The target is a bacterial tRNA-specific adenosine deaminase, an enzyme that converts adenosine to inosine in tRNA. The site is a helical surface where exposed hydrophobic side chains lie among charged ones.

Target sequence: MSHEYFMKIAIEEAKKSFLLDEVPVGAVIVKDNKIIAKGHNARETLKNALAHAEIIAIDEACRSLGGWRLLDCTMYVTLEPCPMCAGALVNARIKTLVFGAKDYRSGACGSIYNIANDERLNHRIEVIGGILEDECRVLMQYFFRRKRT

Starting design, a 69-residue minibinder: QPLGPEERAKRAELFRLKHKIVHFKFRYLVLMDRLERSGGKDAPQLMAEAGEARAKMIEAIAEYQAAAQ

Modelled complex:
């Protein structure tokens, strides 16, 4: 399965958030070419500042694997993770992070910070950006343009 | 108050149609973004695909309106 295949599934999760009037971010976690967890942004829906797509997916994956380490797992997420989510990925020992669109406002995986691959931390993540970037970017742009008016 | 089976089925169908509208709207927007960024490369193919997406979006809107009342 390609990176684009799994990113398309993350985009479908992001569309669920869009339909709920949430910032449209979606994430999936893959191990051995199988999706073991999905998450979509639900901060307003759950009234919870931590309810980002990444956190929800990590929580589900840990329950699925029966542990807190997500060894040999890849996360696909439609938007570059923020500092909170990048830190959570490091804590979970995720092997690879694949993201779609850069987040120039708060991105912590190469734009504002590089928490995911900071040598000072006790775990380093392989980071790949730009997968289906145009689709991920257009979804975000459309959501925020509607909110501006 | 719990919804009866017919009301639950209607709400599920309306949600499915709304999702279909959103699906084709975003496909249309992505194709138009690519058209703008291409500088004319593949323009006839992109315009044709965008036209199909727009037509399917309009059809889904009509289905939603009919199912809603």
């Amino acid at each position: 399965m390609s990176h684009e295949y799994f990113m398309k599934i993350a985009i479908e999760e992001a569309k669920k958030s869009f339909l709920l009037d949430e910032v449209p971010v979606g994430a999936v976690i893959v191990k051995d070419n199988k999706i073991i967890a999905k998450g979509h942004n639900a901060r307003e829906t759950l009234k919870n500042a931590l309810a980002h797509a990444e956190i929800i997916a990590i929580d589900e994956a840990c329950r699925s694997l029966g542990g807190w380490r997500l060894l040999d797992c890849t996360m696909y997420v439609t938007l570059e993770p923020c500092p909170m989510c990048a830190g959570a990925l490091v804590n979970a020992r995720i092997k690879t992070l694949v993201f779609g669109a850069k987040d120039y406002r708060s991105g912590a995986c190469g734009s504002i910070y590089n928490i995911a691959n900071d040598e000072r931390l006790n775990h380093r993540i392989e980071v790949i950006g730009g997968i289906l970037e145009d689709e991920c970017r257009v979804l975000m742009q459309y959501f925020f343009r509607r909110k501006r008016t | 108050q719990p919804l009866g089976p017919e009301e639950r089925a209607k709400r599920a169908e309306l949600f499915r149609l709304k999702h279909k509208i959103v699906h084709f709207k975003f496909r249309y927007l992505v194709l138009m973004d690519r058209l703008e960024r291409s500088g004319g490369k593949d323009a006839p193919q992109l315009m044709a695909e965008a036209g199909e997406a727009r037509a399917k979006m309009i059809e889904a809107i009509a289905e939603y309106q009919a199912a809603a009342q």

Every structure and outcome described here is computed rather than measured. The site includes target E12, K15, F18 and L19 from one stretch of the chain, and D134, E135, R137, V138, L139 and Y142 from another. The binder meets it with its first helix, where all mutations lie unless noted. Each step mutates the baseline, the best design so far.

## Step 1: H19V and V30R

Under H19V and V30R, the interface is predicted to weaken. In the baseline, binder H19 rests against target L19, and binder V30 against target E135 and V138. The variant cannot be placed reliably, so its contacts are unknown and neither mutation can be singled out. The baseline stands.

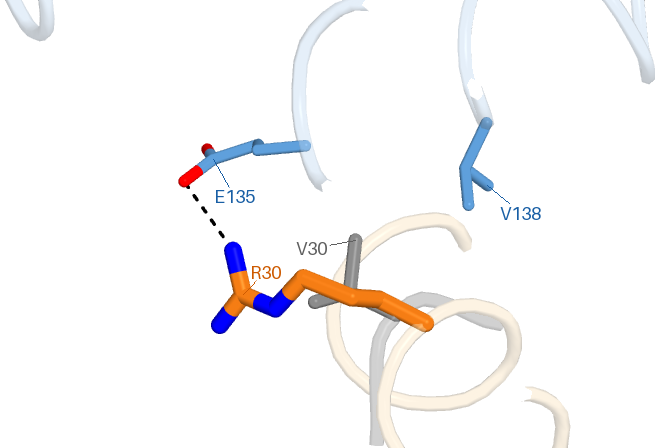
V30R near target E135 and V138, with the old side chain gray, the new one orange and target residues blue. Throughout, dashed lines are the polar contacts of just the one model drawn; only those that persist from model to model count as bonds in the text.

## Step 2: V22W and F26Q

According to the model, V22W with F26Q likely diminishes binding. Binder V22 contacts target F18 and L19, while binder F26 contacts target F18, L139 and Y142. The variant has no dependable bound position and is dropped. Added bulk or added polarity could disturb this hydrophobic patch.

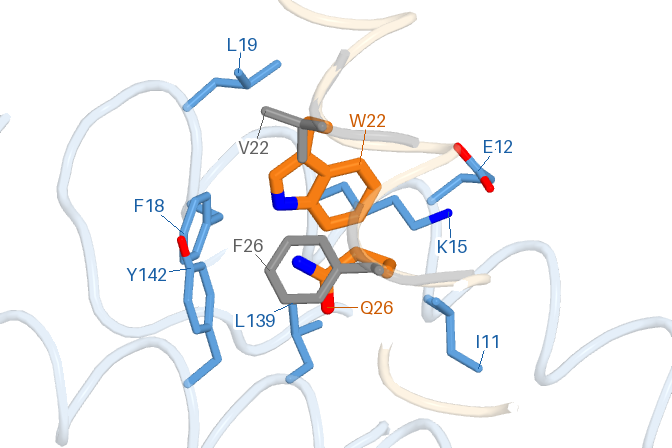
V22W and F26Q, laid onto the baseline pose, near target F18, L19, L139 and Y142.

## Step 3: L29F

The computed verdict on L29F is reduced binding. Binder L29 lies against target Y142. Phenylalanine could in principle stack with that ring, but no clear binding arrangement emerges. Leucine, which stays, may fit better because it is smaller and more adaptable.

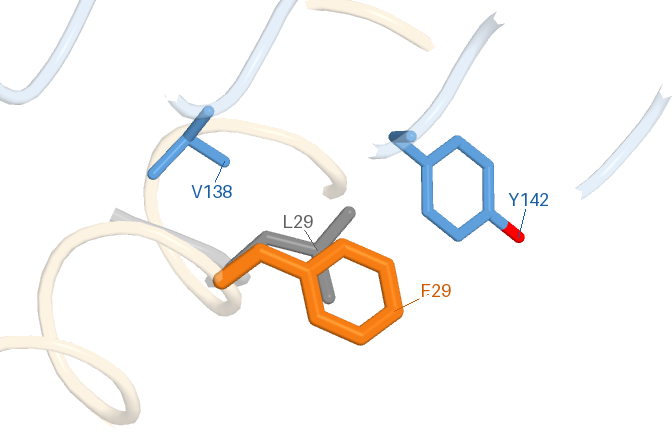
L29F beside target V138 and Y142.

## Step 4: H23Y

With H23Y in place, the binder is expected to bind worse. Binder H23 only grazes target E12 and K15, and the variant's placement is uncertain, so the contacts do not explain the loss. Histidine is retained.

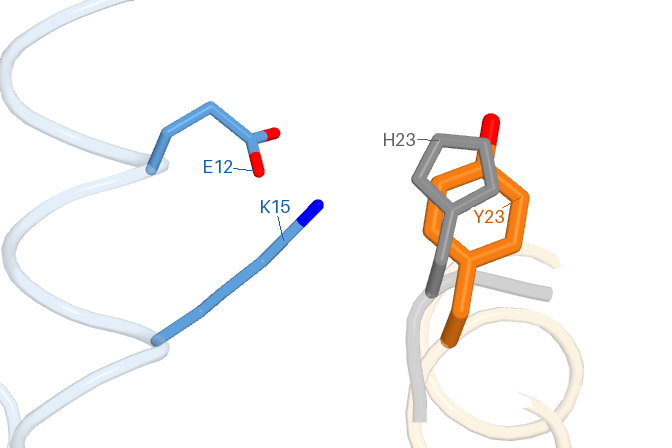
H23Y beside target E12 and K15.

## Step 5: D33W

For D33W, predicted binding goes down. Binder D33 sits near the like-charged target D134, but also forms a salt bridge with target R137 and touches V138. Tryptophan yields no trustworthy pose and is rejected. Losing the bridge or adding bulk may outweigh any relief from repulsion.

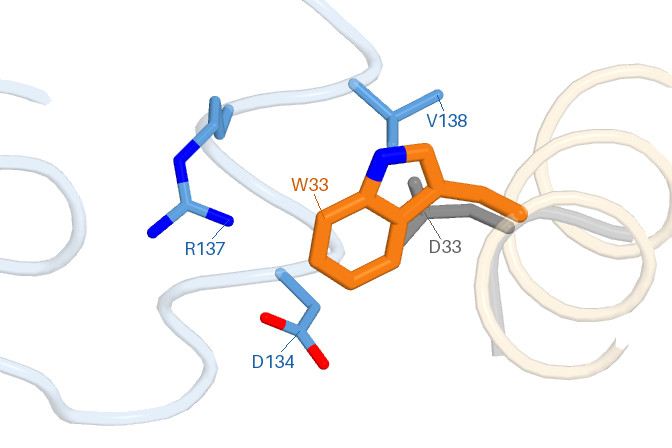
D33W among target D134, R137 and V138.

## Step 6: K25Y

Under K25Y, the modelled interface becomes weaker. Binder K25 leans on target Y142, as lysine can through its long hydrocarbon stem. The variant lacks a well-defined pose, suggesting that a rigid ring is a poor substitute. Lysine stays.

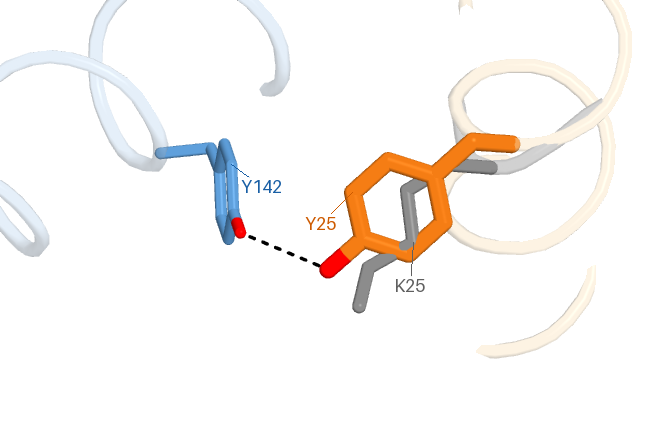
K25Y beside target Y142.

## Step 7: V30K

The model indicates that V30K likely diminishes binding. Binder V30 touches target E135 and V138. Although lysine could pair with the glutamate, the variant is not placed with confidence. Compact nonpolar contact may matter more here than complementary charge, and valine remains.

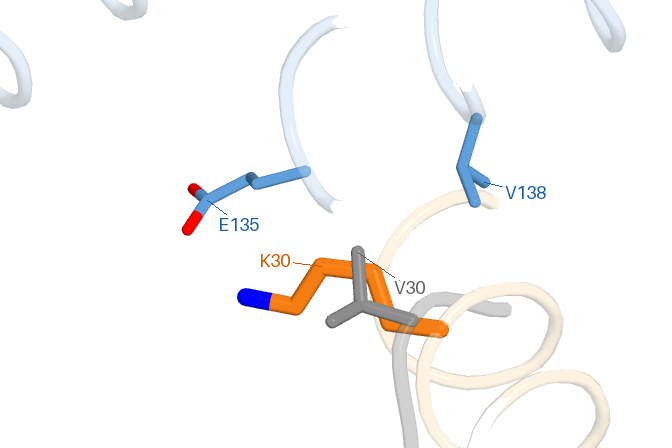
V30K beside target E135 and V138.

## Step 8: H23Y and R37D

The predicted result of H23Y with R37D is reduced binding. Binder R37 lies near target R137, so aspartate could turn repulsion into attraction, but no reliable complex is obtained. H23Y, near target E12 and K15, is already unfavorable alone, leaving the effect of R37D unresolved. Neither is kept.

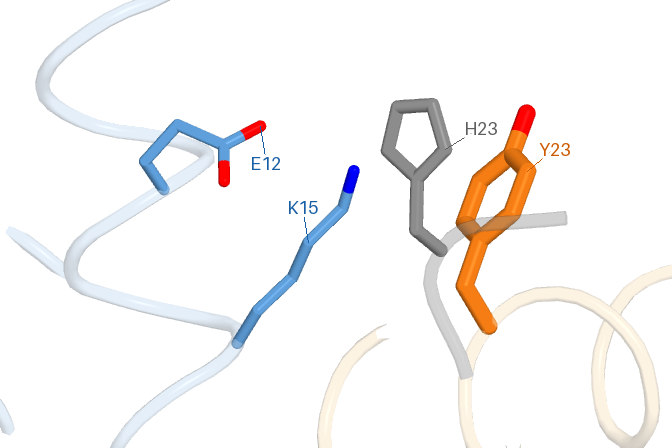
H23Y near target E12 and K15.

## Step 9: H19I and V30N

Carrying H19I and V30N, the binder is expected to hold the target less well. Isoleucine replaces the ring that meets target L19, and asparagine puts a polar amide where valine meets target E135 and V138. Either could be responsible, as the new contacts cannot be established. Both are discarded.

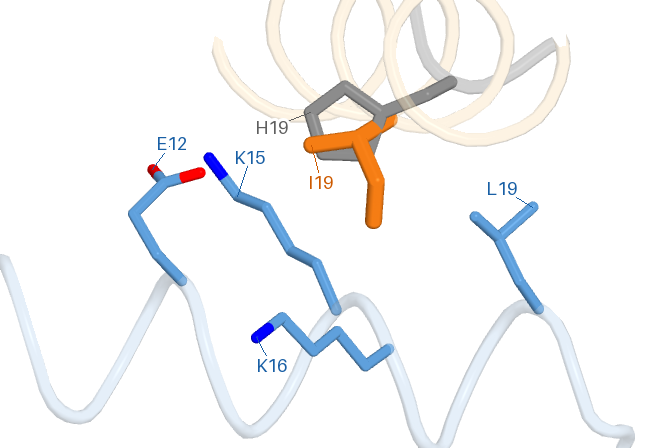
H19I near target E12, K15, K16 and L19.

## Step 10: H23A and K25I

With H23A and K25I, computed binding falls. Alanine shortens a side chain that just reaches target E12 and K15, and isoleucine replaces the flexible lysine against target Y142. Lost reach is a possible cause, though the variant's position is unresolved. The baseline is unchanged.

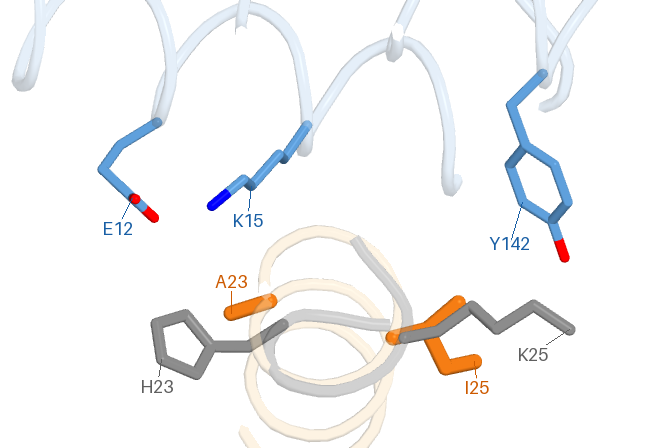
H23A and K25I with target E12, K15 and Y142.

## Step 11: R34K

Under R34K, the predicted interface is about as strong as before. The salt bridge from binder R34 to target E135 gives way to a glancing lysine contact. That bridge therefore seems to contribute little in this baseline, which keeps its arginine.

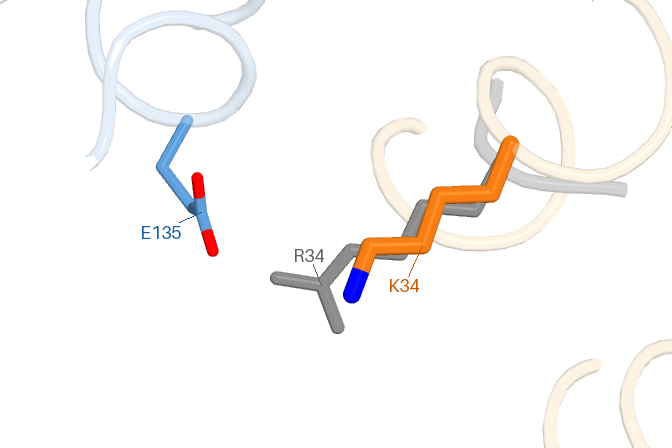
R34K beside target E135.

## Step 12: V22K

According to the model, V22K likely weakens binding. Binder V22 sits against target F18 and L19, whereas the lysine variant finds no convincing pose and is dropped. The probable cost is bringing a charge onto a nonpolar surface.

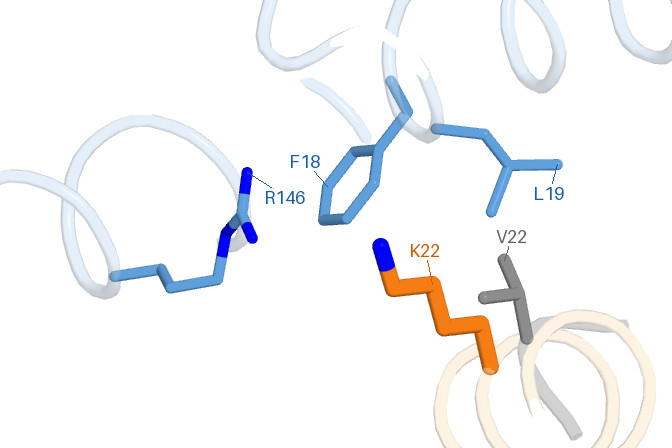
V22K near target F18, L19 and R146.

## Step 13: V22S and F26Q

The computed verdict on V22S with F26Q is reduced binding. The original side chains together cover target F18, L19, L139 and Y142. Their polar replacements leave the binder without a settled position, consistent with a need for hydrophobic contact, although their effects are not separated. The starting design remains the baseline.

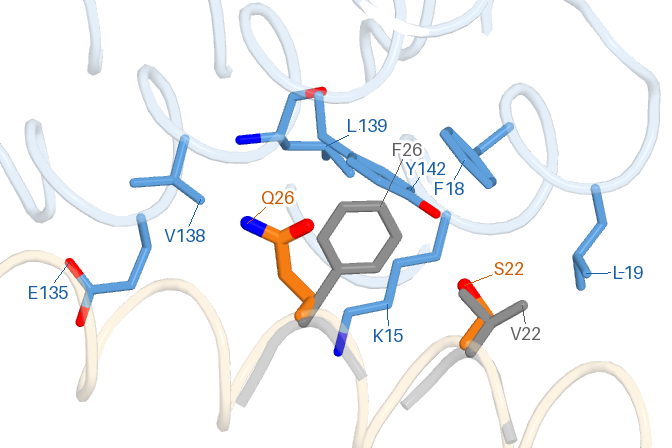
V22S and F26Q, laid onto the baseline pose, near target F18, L19, V138, L139 and Y142.

## Step 14: P2E and F15Y

With P2E and F15Y in place, the binder is predicted to bind far better. Binder position 2 lies in a loop and makes no persistent target contact before or after. Binder Y15 rests on target L19 as phenylalanine does, now with a hydroxyl on its ring. Elsewhere, binder F26 gains contact with target I11, which may reflect a shift in how the helix sits.

These modest changes do not fully explain so large a gain, and neither mutation can be credited alone. Both enter the new baseline.

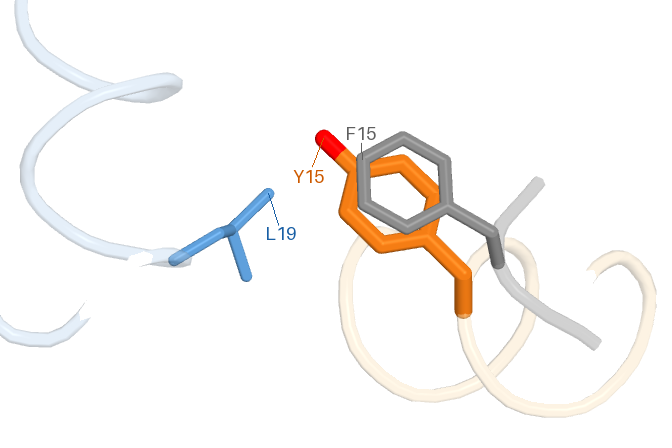
F15Y beside target L19.

## Step 15: V22I

For V22I, modelled binding goes down. Isoleucine keeps valine's contacts with target F18 and L19, but binder F26 loses touch with target Y142. Even one extra carbon may be enough to displace neighboring packing, and valine is retained.

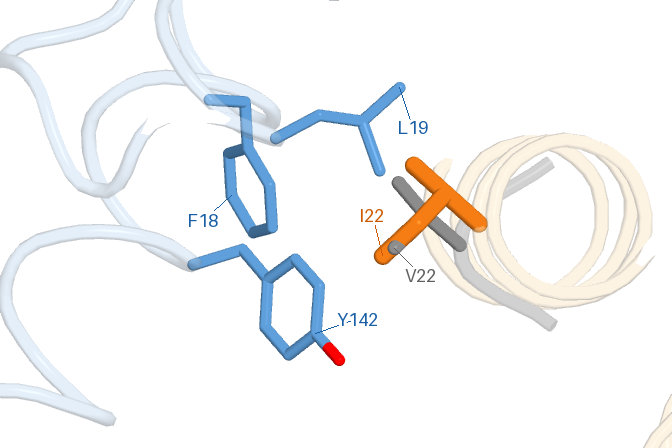
V22I with target F18, L19 and Y142.

## Step 16: V22L and K25F

Under V22L and K25F, the interface is predicted to become far weaker. Binder L22 reaches target K15 as well as F18 and L19, and binder F25 preserves the contact with target Y142. Binder R34 gains a salt bridge to target D134, while binder F26 loses target I11.

New contacts thus do not guarantee a better fit. The bulkier side chains may shift the helix unfavorably, but their individual roles are unknown. Neither is carried forward.

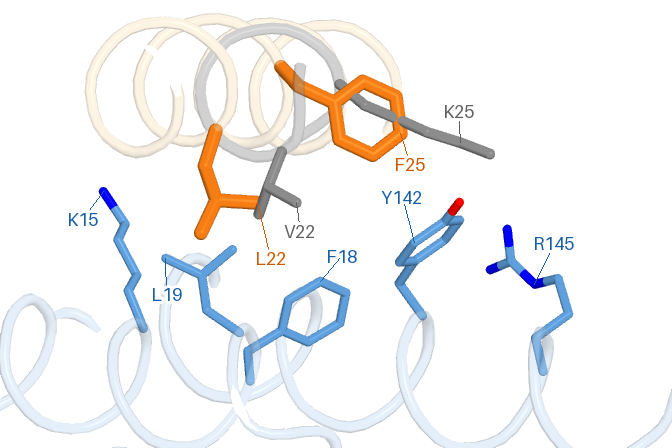
V22L and K25F with target K15, F18, L19 and Y142.

## Step 17: F26L

The model indicates that F26L likely enhances binding. In the baseline, binder F26 spreads across target I11, K15, E135, V138, L139 and Y142, whereas leucine confines itself to V138 and L139. Binder H19 gains a hydrogen bond to target E12, and binder R34 gains a salt bridge to target D134. Binder D33 also escapes its like-charge approach to that aspartate.

In exchange, binder V22 loses target L19, and binder R37 loses a salt bridge to target D134. The smaller side chain may let the helix settle into better polar pairings overall. F26L joins the baseline.

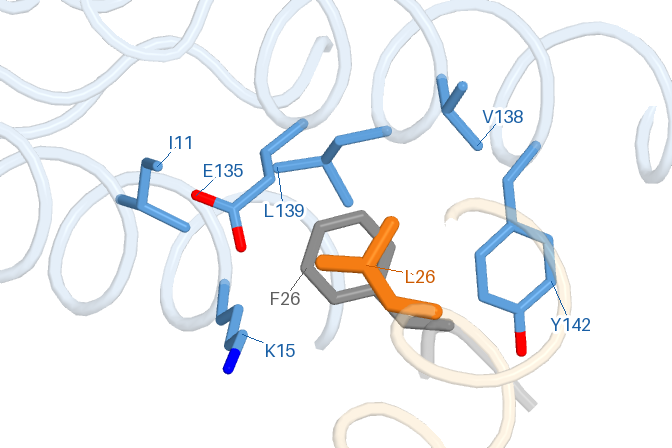
F26L among target I11, K15, E135, V138, L139 and Y142.

## The best design and what the target favors

The best design carries P2E, F15Y and F26L. Its interface is modelled with confidence, and it is predicted to bind far better than the starting design.

Final sequence: QELGPEERAKRAELYRLKHKIVHFKLRYLVLMDRLERSGGKDAPQLMAEAGEARAKMIEAIAEYQAAAQ

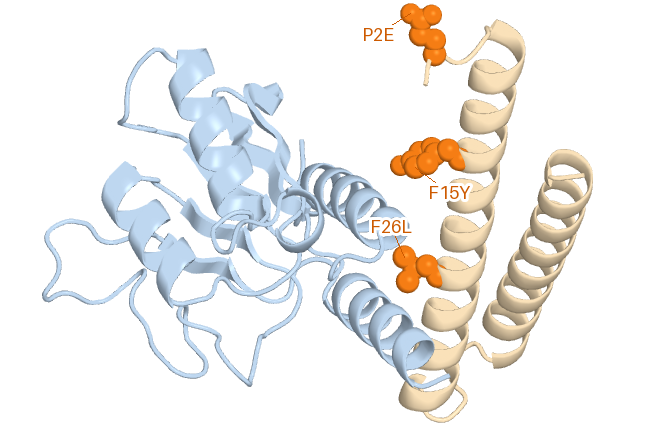
The final complex, with the target pale blue, the binder pale orange and the side chains from P2E, F15Y and F26L as orange spheres.

The predictions favor a helix with modestly sized hydrophobic side chains at the center of the interface. Binder V22 meets target F18, binder L26 meets target V138 and L139, and binder V30 meets target E135 and V138. Binder K25 and L29 rest their aliphatic chains on target Y142. The rings of binder Y15 and H19 cover target L19, with the tyrosine supported only in combination with P2E.

Polar partners border this core. Binder H19 and H23 hydrogen-bond to target E12 and K15, respectively, and binder D33 and R34 form salt bridges with target R137 and D134. Lysine does about as well at binder position 34 in the starting design. Binder R37 remains near the like-charged target R137, and the value of changing it alone is untested.

The predictions disfavor enlarging or charging binder V22, placing a positive charge at binder position 30, and introducing large aromatic side chains at binder positions 23, 25, 29 or 33. At binder position 26 they prefer leucine to phenylalanine, while glutamine appears only in unfavorable pairs. Overall, they favor a compact nonpolar fit flanked by matched polar groups over added bulk.